# Designing a nanobody against an SCP2 sterol-binding domain

The target is an SCP2 sterol-binding domain-containing protein from Chloroflexota.

Target sequence: MVERFDPEKVAGIDAAIQFDLSGDGGGMYWLRIAPSGVQTGEGSVDSPKMTLKASADDFATMIGGGLNPMQAFMTGKIKIQGDTGLALKLMPMING

Starting nanobody, numbered sequentially along the chain: QLQLVESGGGLVQAGGSMRLSCAASGSFDVLVSGWHRQAPGKQRELVAAIDDLGTVYDDSVKGRFTISRDNTKNTVYLQMNSLKVEDTAVYYCARVLASDPNKFYWGQGTQVTVSS

Here is the predicted structure of the unmutated complex.
């Protein structure tokens, strides 16, 4: 996940993102994008700028390039809560 | 209140072309626009979608259909070329607003019938 973030593409972002993944291999994960760099971890973060909800299987397929994020969103495989502008900035980073 | 009106459907011969339009009532901050279709006896399926960054297509229509939009007219288009009988369906436009990204707004649908 961290390797997918081009510094030029993340410029000006300072936010915590919560991932809420269901099913086998799921759980709570977070991603923090800041001018100092990008960090990830397990568990919940307080007051995330946005939360992405998906099954762990769908999320893994999307990260691996087998499922387009916009297609997943439009078919209901992912849900977004919170800052939709941040979601727009992140979608190209997920699918490379 | 966002309302969507599809137009441009009808009867067309296989191999032909048709353009669908989806006009919106009012000005809203749109996150994603798309077209779905539902053939008789089948579930509604995504055909194409567009946002500020790009487009996506179902594999069955890649190379034949093109989604586009004109933000000055609040209108989304679906250009359908090389039409096949299996493209016969009711086509629905959909929009997702930035204000609530989990709510889909749908039009009433427009029938496309492709005859051989």
């Amino acid at each position: 996940m961290v390797e997918r973030f081009d510094p030029e593409k993340v410029a000006g972002i300072d936010a915590a993102i919560q991932f809420d993944l269901s099913g086998d291999g799921g759980g709570m994960y977070w991603l923090r994008i800041a001018p100092s760099g990008v960090q990830t971890g397990e568990g919940s973060v307080d007051s995330p700028k946005m939360t992405l909800k998906a099954s762990a299987d769908d999320f893994a397929t999307m990260i691996g390039g087998g499922l387009n994020p916009m297609q997943a969103f439009m078919t209901g495989k992912i849900k977004i809560q919170g800052d939709t502008g941040l979601a727009l900035k992140l979608m190209p980073m997920i699918n490379g | 209140q966002l309302q969507l009106v599809e137009s441009g459907g009808g009867l067309v011969q296989a191999g032909g072309s048709m353009r669908l339009s989806c006009a919106a009532s009012g000005s809203f901050d749109v996150l994603v626009s798309g077209w779905h279709r539902q053939a008789p006896g089948k579930q509604r399926e995504l055909v194409a979608a567009i946002d500020d960054l790009g487009t996506v297509y179902d594999d069955s229509v890649k190379g034949r259909f093109t989604i586009s939009r004109d933000n000055t007219k609040n209108t989304v288009y679906l250009q359908m070329n090389s039409l096949k009988v299996e493209d016969t369906a009711v086509y629905y436009c959909a929009r997702v607003l930035a204000s609530d990204p989990n709510k889909f707004y749908w039009g009433q649908g427009t029938q496309v019938t492709v005859s051989s």

All structures and binding outcomes here are computed predictions, untested by experiment.

## The CDR loops and the target helices

Is the effect of Leu53Tyr, in the binder's CDR2, on affinity positive, negative, or null?

Prediction: Positive. Leucine rests against target Pro92, while tyrosine also reaches target Leu88 and Lys89. The broad ring probably covers more of this helical surface, where even lysine offers a nonpolar stretch of side chain. This variant becomes the parent sequence, on which further mutations are made.

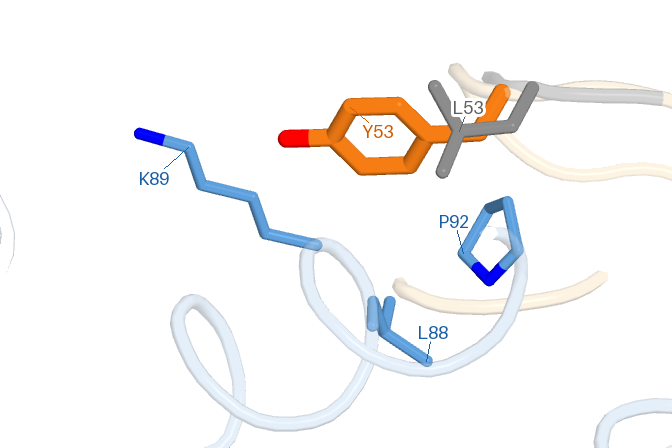
Leu53Tyr beside target Leu88, Lys89 and Pro92, with the old side chain gray, the new one orange and target residues blue. These views use one predicted model apiece and draw its polar contacts as dashes; the text goes by what most predictions agree on, which may be fewer bonds.

Would you expect Leu31Val and Gly34Leu in CDR1, Thr55Met in CDR2 and Ala98Tyr in CDR3 together to destabilise the complex?

Prediction: Yes, it is likely to be severely destabilised. In the parent, Leu31 lies against target Thr84 and Leu88, while the other mutated positions only graze the target. The variant has no reliable modelled placement and is dropped. Added bulk may crowd the interface, but no single mutation can be blamed.

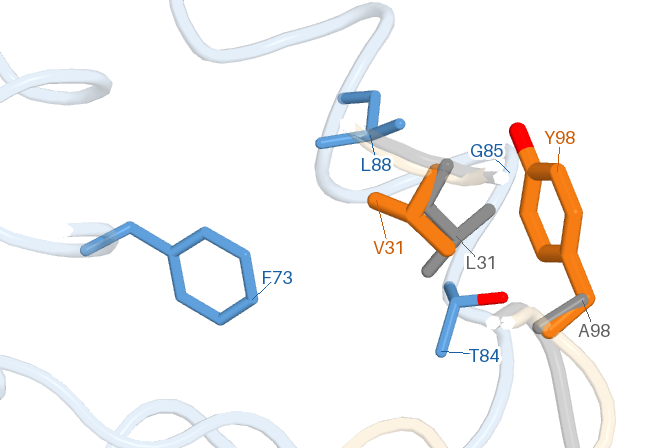
Leu31Val and Ala98Tyr, laid onto the parent's pose, near target Phe73, Thr84, Gly85 and Leu88.

So if I introduce Val56Met in CDR2, does binding go down?

Prediction: No, it holds about steady. Methionine meets the same target residues as valine, Asn68, Met70 and Gln71, while binder Asp51 loses touch with Met70. The extra length seems to offer nothing, and the parent keeps valine.

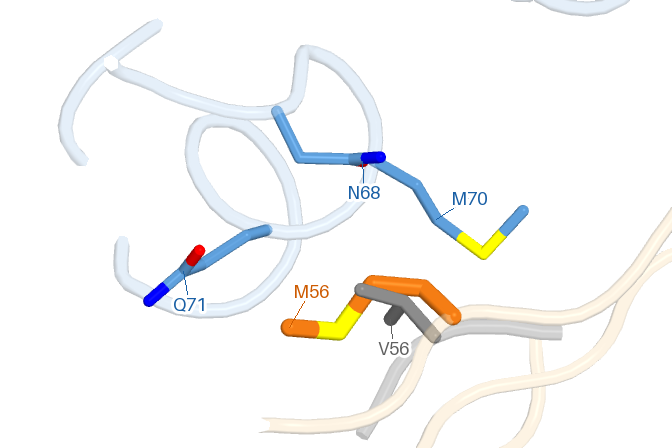
Val56Met with target Asn68, Met70 and Gln71.

## Around target Ile80 and Thr84

Is the effect of Pro101Leu in CDR3 on affinity positive, negative, or null?

Prediction: Negative. Proline sits against target Thr84, and leucine adds target Phe73 and Ile80. However, binder Val96 parts from target Met74, and binder Asn102 from target Lys79. Proline restricts the backbone, so it may hold a loop shape worth more than the added packing. It stays.

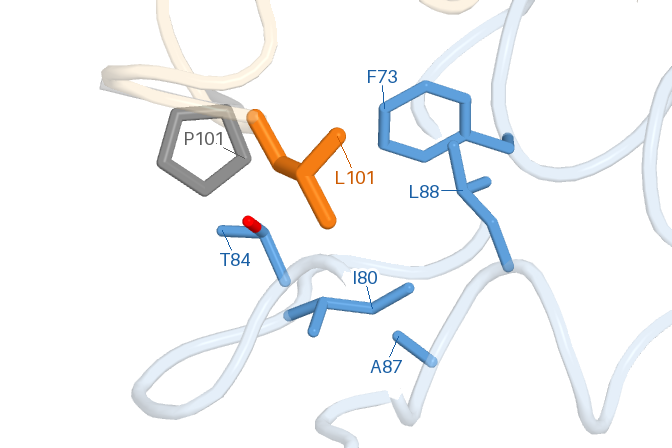
Pro101Leu with target Phe73, Ile80, Thr84, Ala87 and Leu88.

Would you expect Asn102Trp, next along CDR3, to destabilise the complex?

Prediction: Yes, the complex is likely destabilised. Both residues touch target Lys79 and hydrogen-bond to the backbone of target Ile80. Tryptophan also reaches target Gln81, but binder Val96 loses target Met74. Accommodating the large ring may shift the loop, and the mutation is not kept.

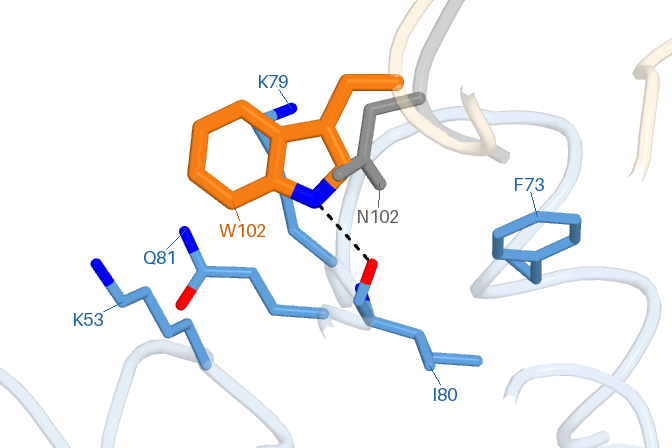
Asn102Trp with target Lys79, Ile80, Gln81 and nearby residues.

If I introduce Leu31Phe in CDR1, does binding go down?

Prediction: No, it goes up. Phenylalanine retains leucine's contacts with target Thr84 and Leu88 and extends to Phe73, Ile80 and Ala87. Binder Asp51 now meets target Leu88, and binder Phe104 meets target Phe73. Filling this largely hydrophobic patch apparently outweighs binder Asn102 losing its packing and hydrogen bond. Phe31 joins Tyr53 in the parent sequence.

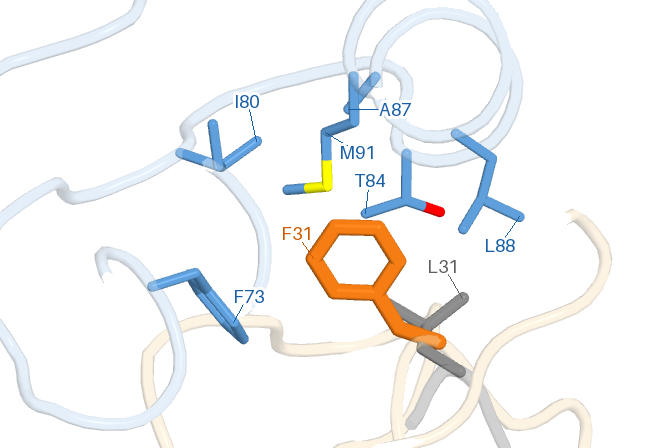
Leu31Phe among target Phe73, Ile80, Thr84, Ala87, Leu88 and Met91.

Is the effect of Asn102Asp in CDR3 on affinity positive, negative, or null?

Prediction: Essentially null. Asn102 now only skims target Lys79 and Ile80, and aspartate only skims Ile80. With so little contact, a negative charge on a similarly sized side chain seems to matter little. The parent is unchanged.

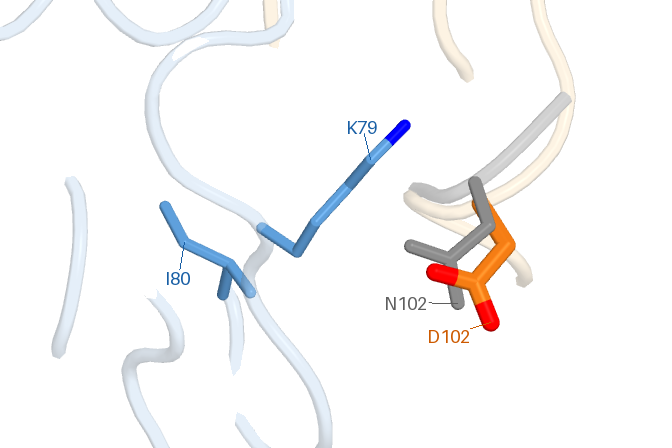
Asn102Asp near target Lys79 and Ile80.

Would you expect Phe31Tyr in CDR1, Asp52Asn and Tyr53Phe in CDR2, and Asn102Leu in CDR3 together to destabilise the complex?

Prediction: Yes, probably by a large margin. The variant cannot be placed on the target with confidence and is set aside. Binder Asp52 and Asn102 are marginal in the parent, whereas Phe31 and Tyr53 both press against target Leu88 and its neighbours. A hydroxyl in Phe31's hydrophobic patch could be costly, although this combination does not isolate that effect.

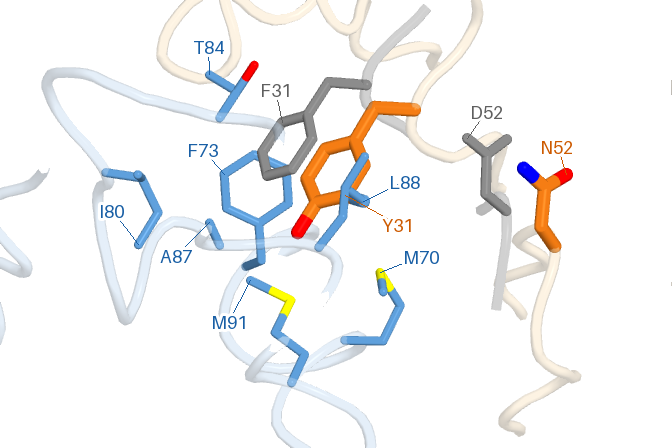
Phe31Tyr and Asp52Asn with target residues including Phe73, Ile80 and Leu88.

So if I introduce Ala98Ser in CDR3, does binding go down?

Prediction: No, it stays much the same. Alanine brushes target Thr84, and serine forms a hydrogen bond to it. That bond may merely replace one with water, leaving little net gain. The parent keeps alanine.

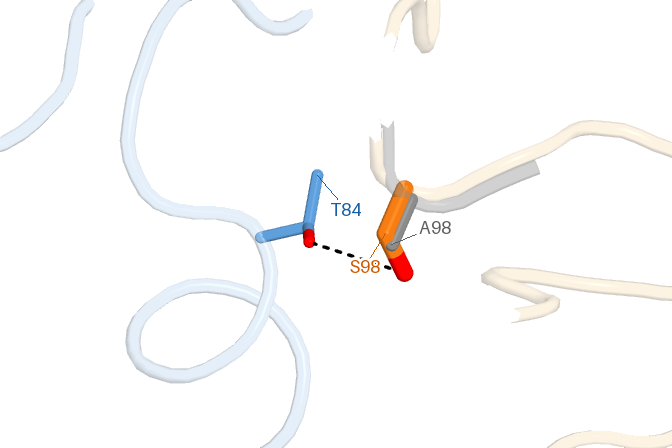
Ala98Ser beside target Thr84.

## Around target Met70, Phe73 and Met74

Is the effect of Asp51Asn in CDR2 on affinity positive, negative, or null?

Prediction: Null, or nearly so. Either side chain lies against target Met70 and Leu88, and in the variant binder Pro101 gains contact with target Phe73. The charge at binder position 51 appears unimportant, and the mutation is not carried forward.

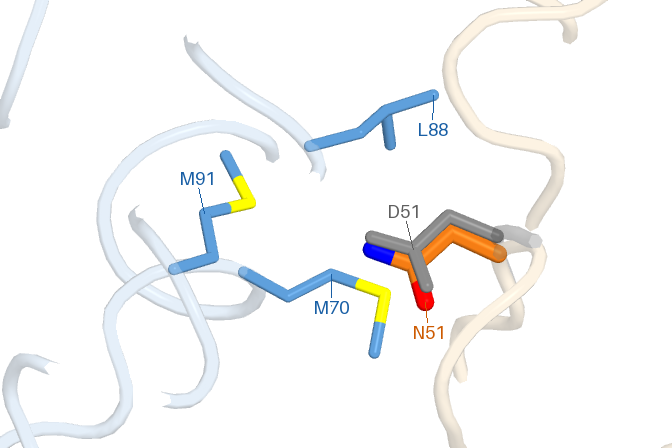
Asp51Asn with target Met70, Leu88 and Met91.

Would you expect Ala49Tyr in CDR2 to destabilise the complex?

Prediction: Yes, it is likely to be greatly destabilised. Alanine's small methyl group already touches target Met70, and no dependable binding arrangement emerges with tyrosine. There is plausibly no room for a ring here, so alanine remains.

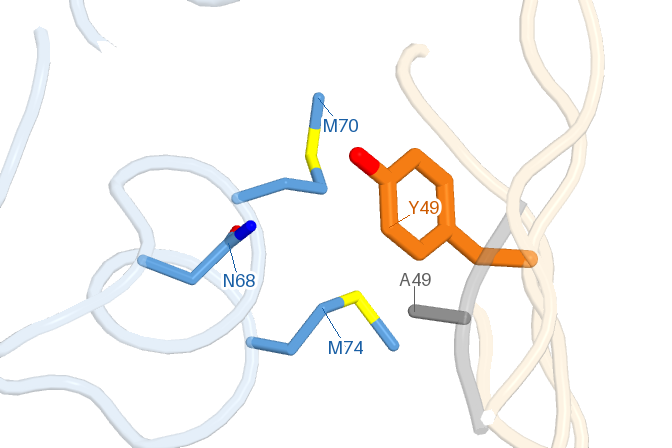
Ala49Tyr with target Asn68, Met70 and Met74.

If I introduce Val96Phe in CDR3, does binding go down?

Prediction: Yes, it drops sharply. Valine contacts target Phe73, and phenylalanine adds target Met74. Elsewhere, binder Phe31 gains target Met91, binder Ala49 gains Met74, and binder Asn102 recovers its hydrogen bond to target Ile80, while binder Phe104 loses Phe73. These contacts do not explain so large a drop, though the new ring may crowd Phe104. Valine stays.

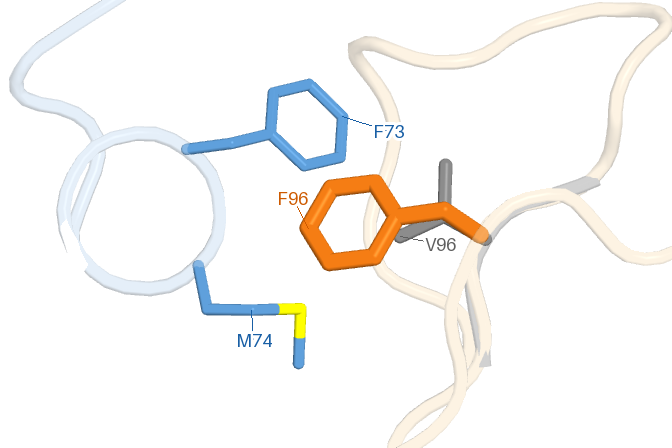
Val96Phe against target Phe73 and Met74.

Is the effect of Phe104Met in CDR3 on affinity positive, negative, or null?

Prediction: Negative. Phenylalanine spans target Phe73 and Met74, but methionine holds only Met74. Binder Phe31 gains target Met91 and binder Asn102 re-engages target Lys79 and Ile80, apparently too little to replace the packing between aromatic residues. The parent keeps Phe104.

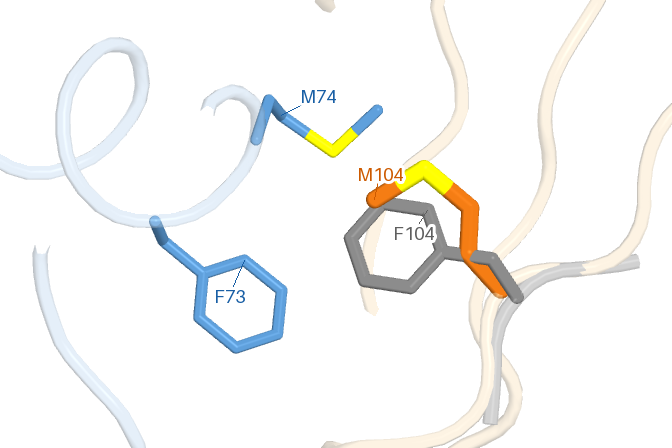
Phe104Met against target Phe73 and Met74.

Would you expect Val56Tyr in CDR2, with Ala94Tyr, Ala98Thr and Phe104Ser in CDR3, to destabilise the complex?

Prediction: Yes, a large loss of stability is likely. The variant yields no trustworthy model of the complex and is discarded. Serine removes the ring that covers target Phe73 and Met74. The tyrosines may also be too large where Val56 meets target Asn68, Met70 and Gln71 and where Ala94 grazes Met74. Their separate effects are unknown.

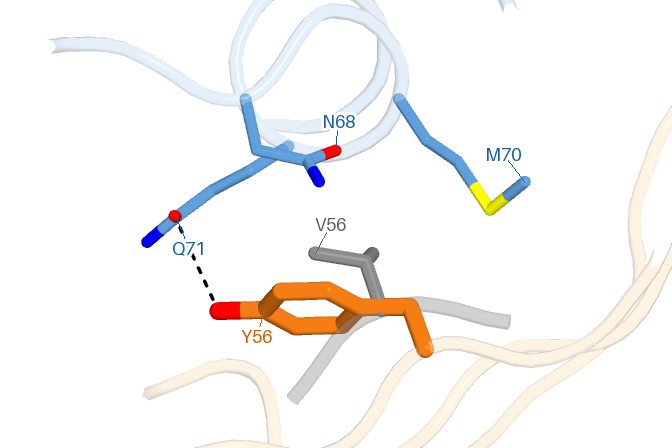
Val56Tyr with target Asn68, Met70 and Gln71.

So if I introduce just Phe104Tyr in CDR3, does binding go down?

Prediction: Yes, it drops. Tyrosine stays against target Met74 but trades packing with target Phe73 for a hydrogen bond to its backbone. As with methionine, the result suggests that nonpolar contact with Phe73 is what counts here. The parent is unchanged.

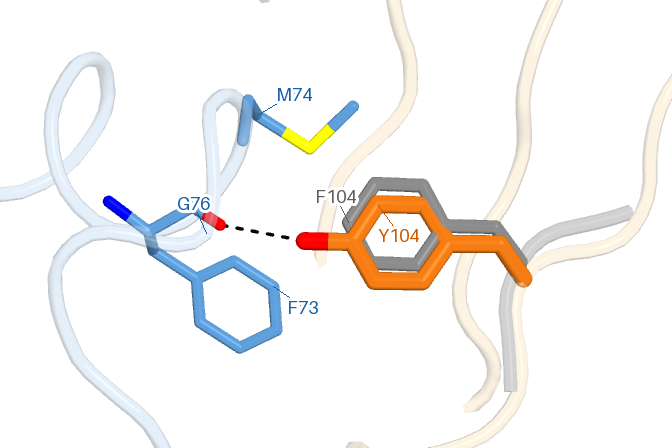
Phe104Tyr with target Phe73, Met74 and Gly76.

Is the effect of Val32Ala in CDR1 on affinity positive, negative, or null?

Prediction: Negative. Valine nestles among target Met70, Phe73 and Met74, whereas alanine scarcely reaches Met74. Binder Phe31, Pro101 and Asn102 pick up contacts, but these probably cannot offset a gap in this hydrophobic cluster. Alanine is not adopted.

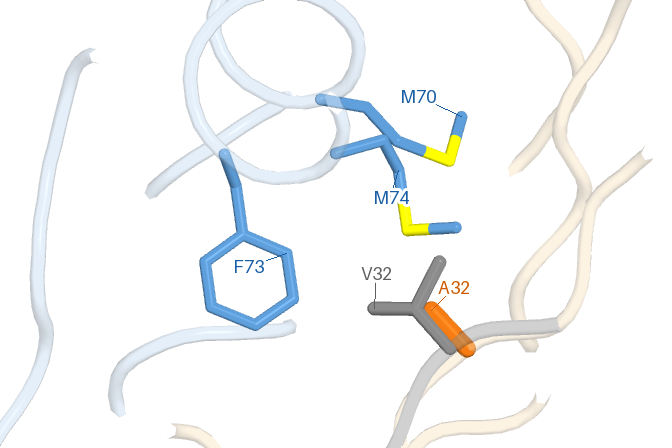
Val32Ala among target Met70, Phe73 and Met74.

Would you expect Pro101Ile in CDR3 to destabilise the complex?

Prediction: Yes, the complex is likely destabilised. Like leucine, isoleucine adds target Phe73 and Ile80 to proline's contact with Thr84. Meanwhile binder Phe31 exchanges Ile80 for target Met91, and binder Phe104 loses Phe73. Both replacements seem to gain contact at their neighbours' expense, and proline remains.

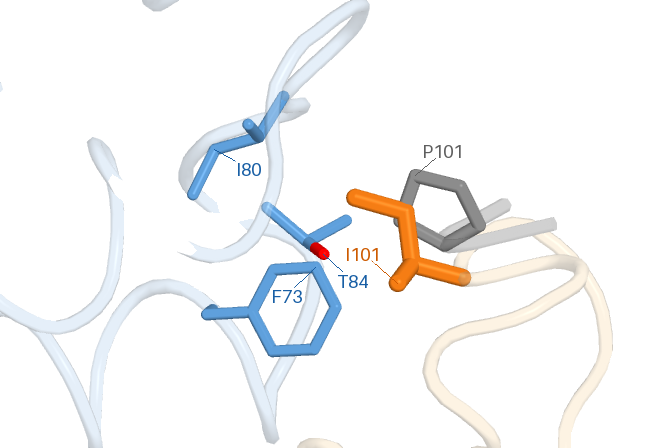
Pro101Ile with target Phe73, Ile80 and Thr84.

If I combine Val32Ile in CDR1, Asp51Ser and Val56Thr in CDR2, and Asn102Asp in CDR3, does binding go down?

Prediction: No, it goes up. Ile32 keeps valine's contacts with target Met70, Phe73 and Met74 and may fill the space more fully. Ser51 retains target Leu88 but gives up Met70. Thr56 leaves target Asn68, stays against Met70 and Gln71, and adds a hydrogen bond to Gln71. Asp102 remains peripheral, just brushing target Ile80.

Elsewhere, the backbone of binder Tyr57 also hydrogen-bonds to target Gln71, and binder Pro101 gains target Phe73. Asn102Asp alone makes little predicted difference, which points toward the other mutations without singling one out. All four are carried forward.

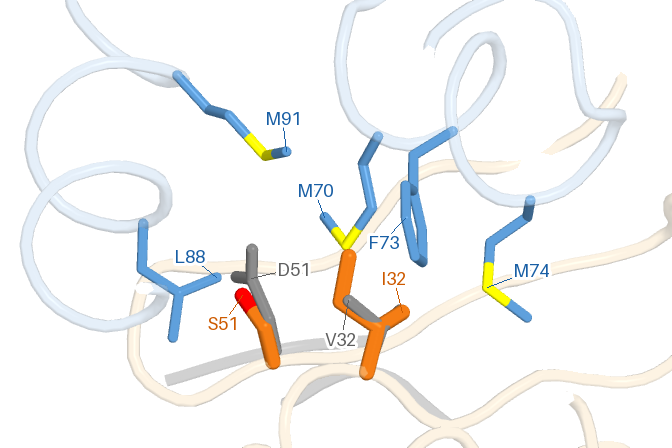
Val32Ile and Asp51Ser with target Met70, Phe73, Met74, Leu88 and Met91.

## The interface as a whole

Which design comes out best?

It carries Leu31Phe, Val32Ile, Asp51Ser, Leu53Tyr, Val56Thr and Asn102Asp. It is predicted to bind far better than the starting nanobody, with moderate confidence in the modelled interface.

Final sequence: QLQLVESGGGLVQAGGSMRLSCAASGSFDVFISGWHRQAPGKQRELVAAISDYGTTYDDSVKGRFTISRDNTKNTVYLQMNSLKVEDTAVYYCARVLASDPDKFYWGQGTQVTVSS

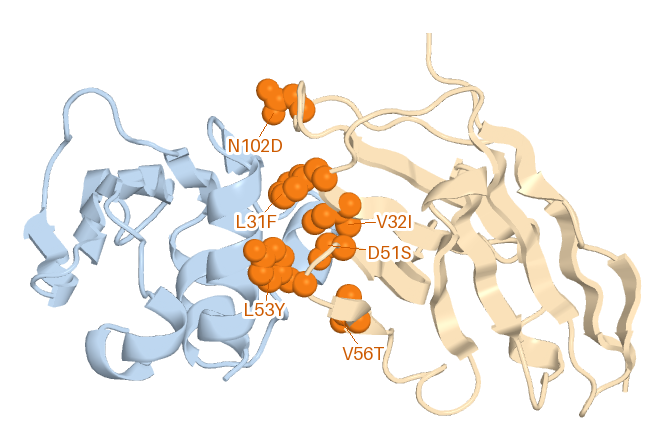
The final complex, with the target pale blue, the binder pale orange and side chains that differ from the start as orange spheres.

What does this target want from a binder?

The predictions favor closely fitted hydrophobic packing over target Met70, Phe73, Met74 and Leu88. The clearest gains come from aromatic binder residues: Phe31 in the patch between target Phe73, Ile80 and Leu88, and Tyr53 across target Leu88, Lys89 and Pro92. They also favor valine or isoleucine at binder position 32, phenylalanine at 104 and proline at 101. Polar contact from binder Thr56 to target Gln71 may help, though it is seen only in combination. In the binder's unchanged framework, Leu46 lies against target Gln71, Met74 and Thr75, and His36 hydrogen-bonds to the Met74 backbone.

The predictions argue against large rings in place of binder Ala49, Val96 or Asn102, against shrinking position 32, and against disturbing the packing of binder Phe104 with target Phe73. An added contact or hydrogen bond is not expected to help automatically, especially when it displaces existing packing.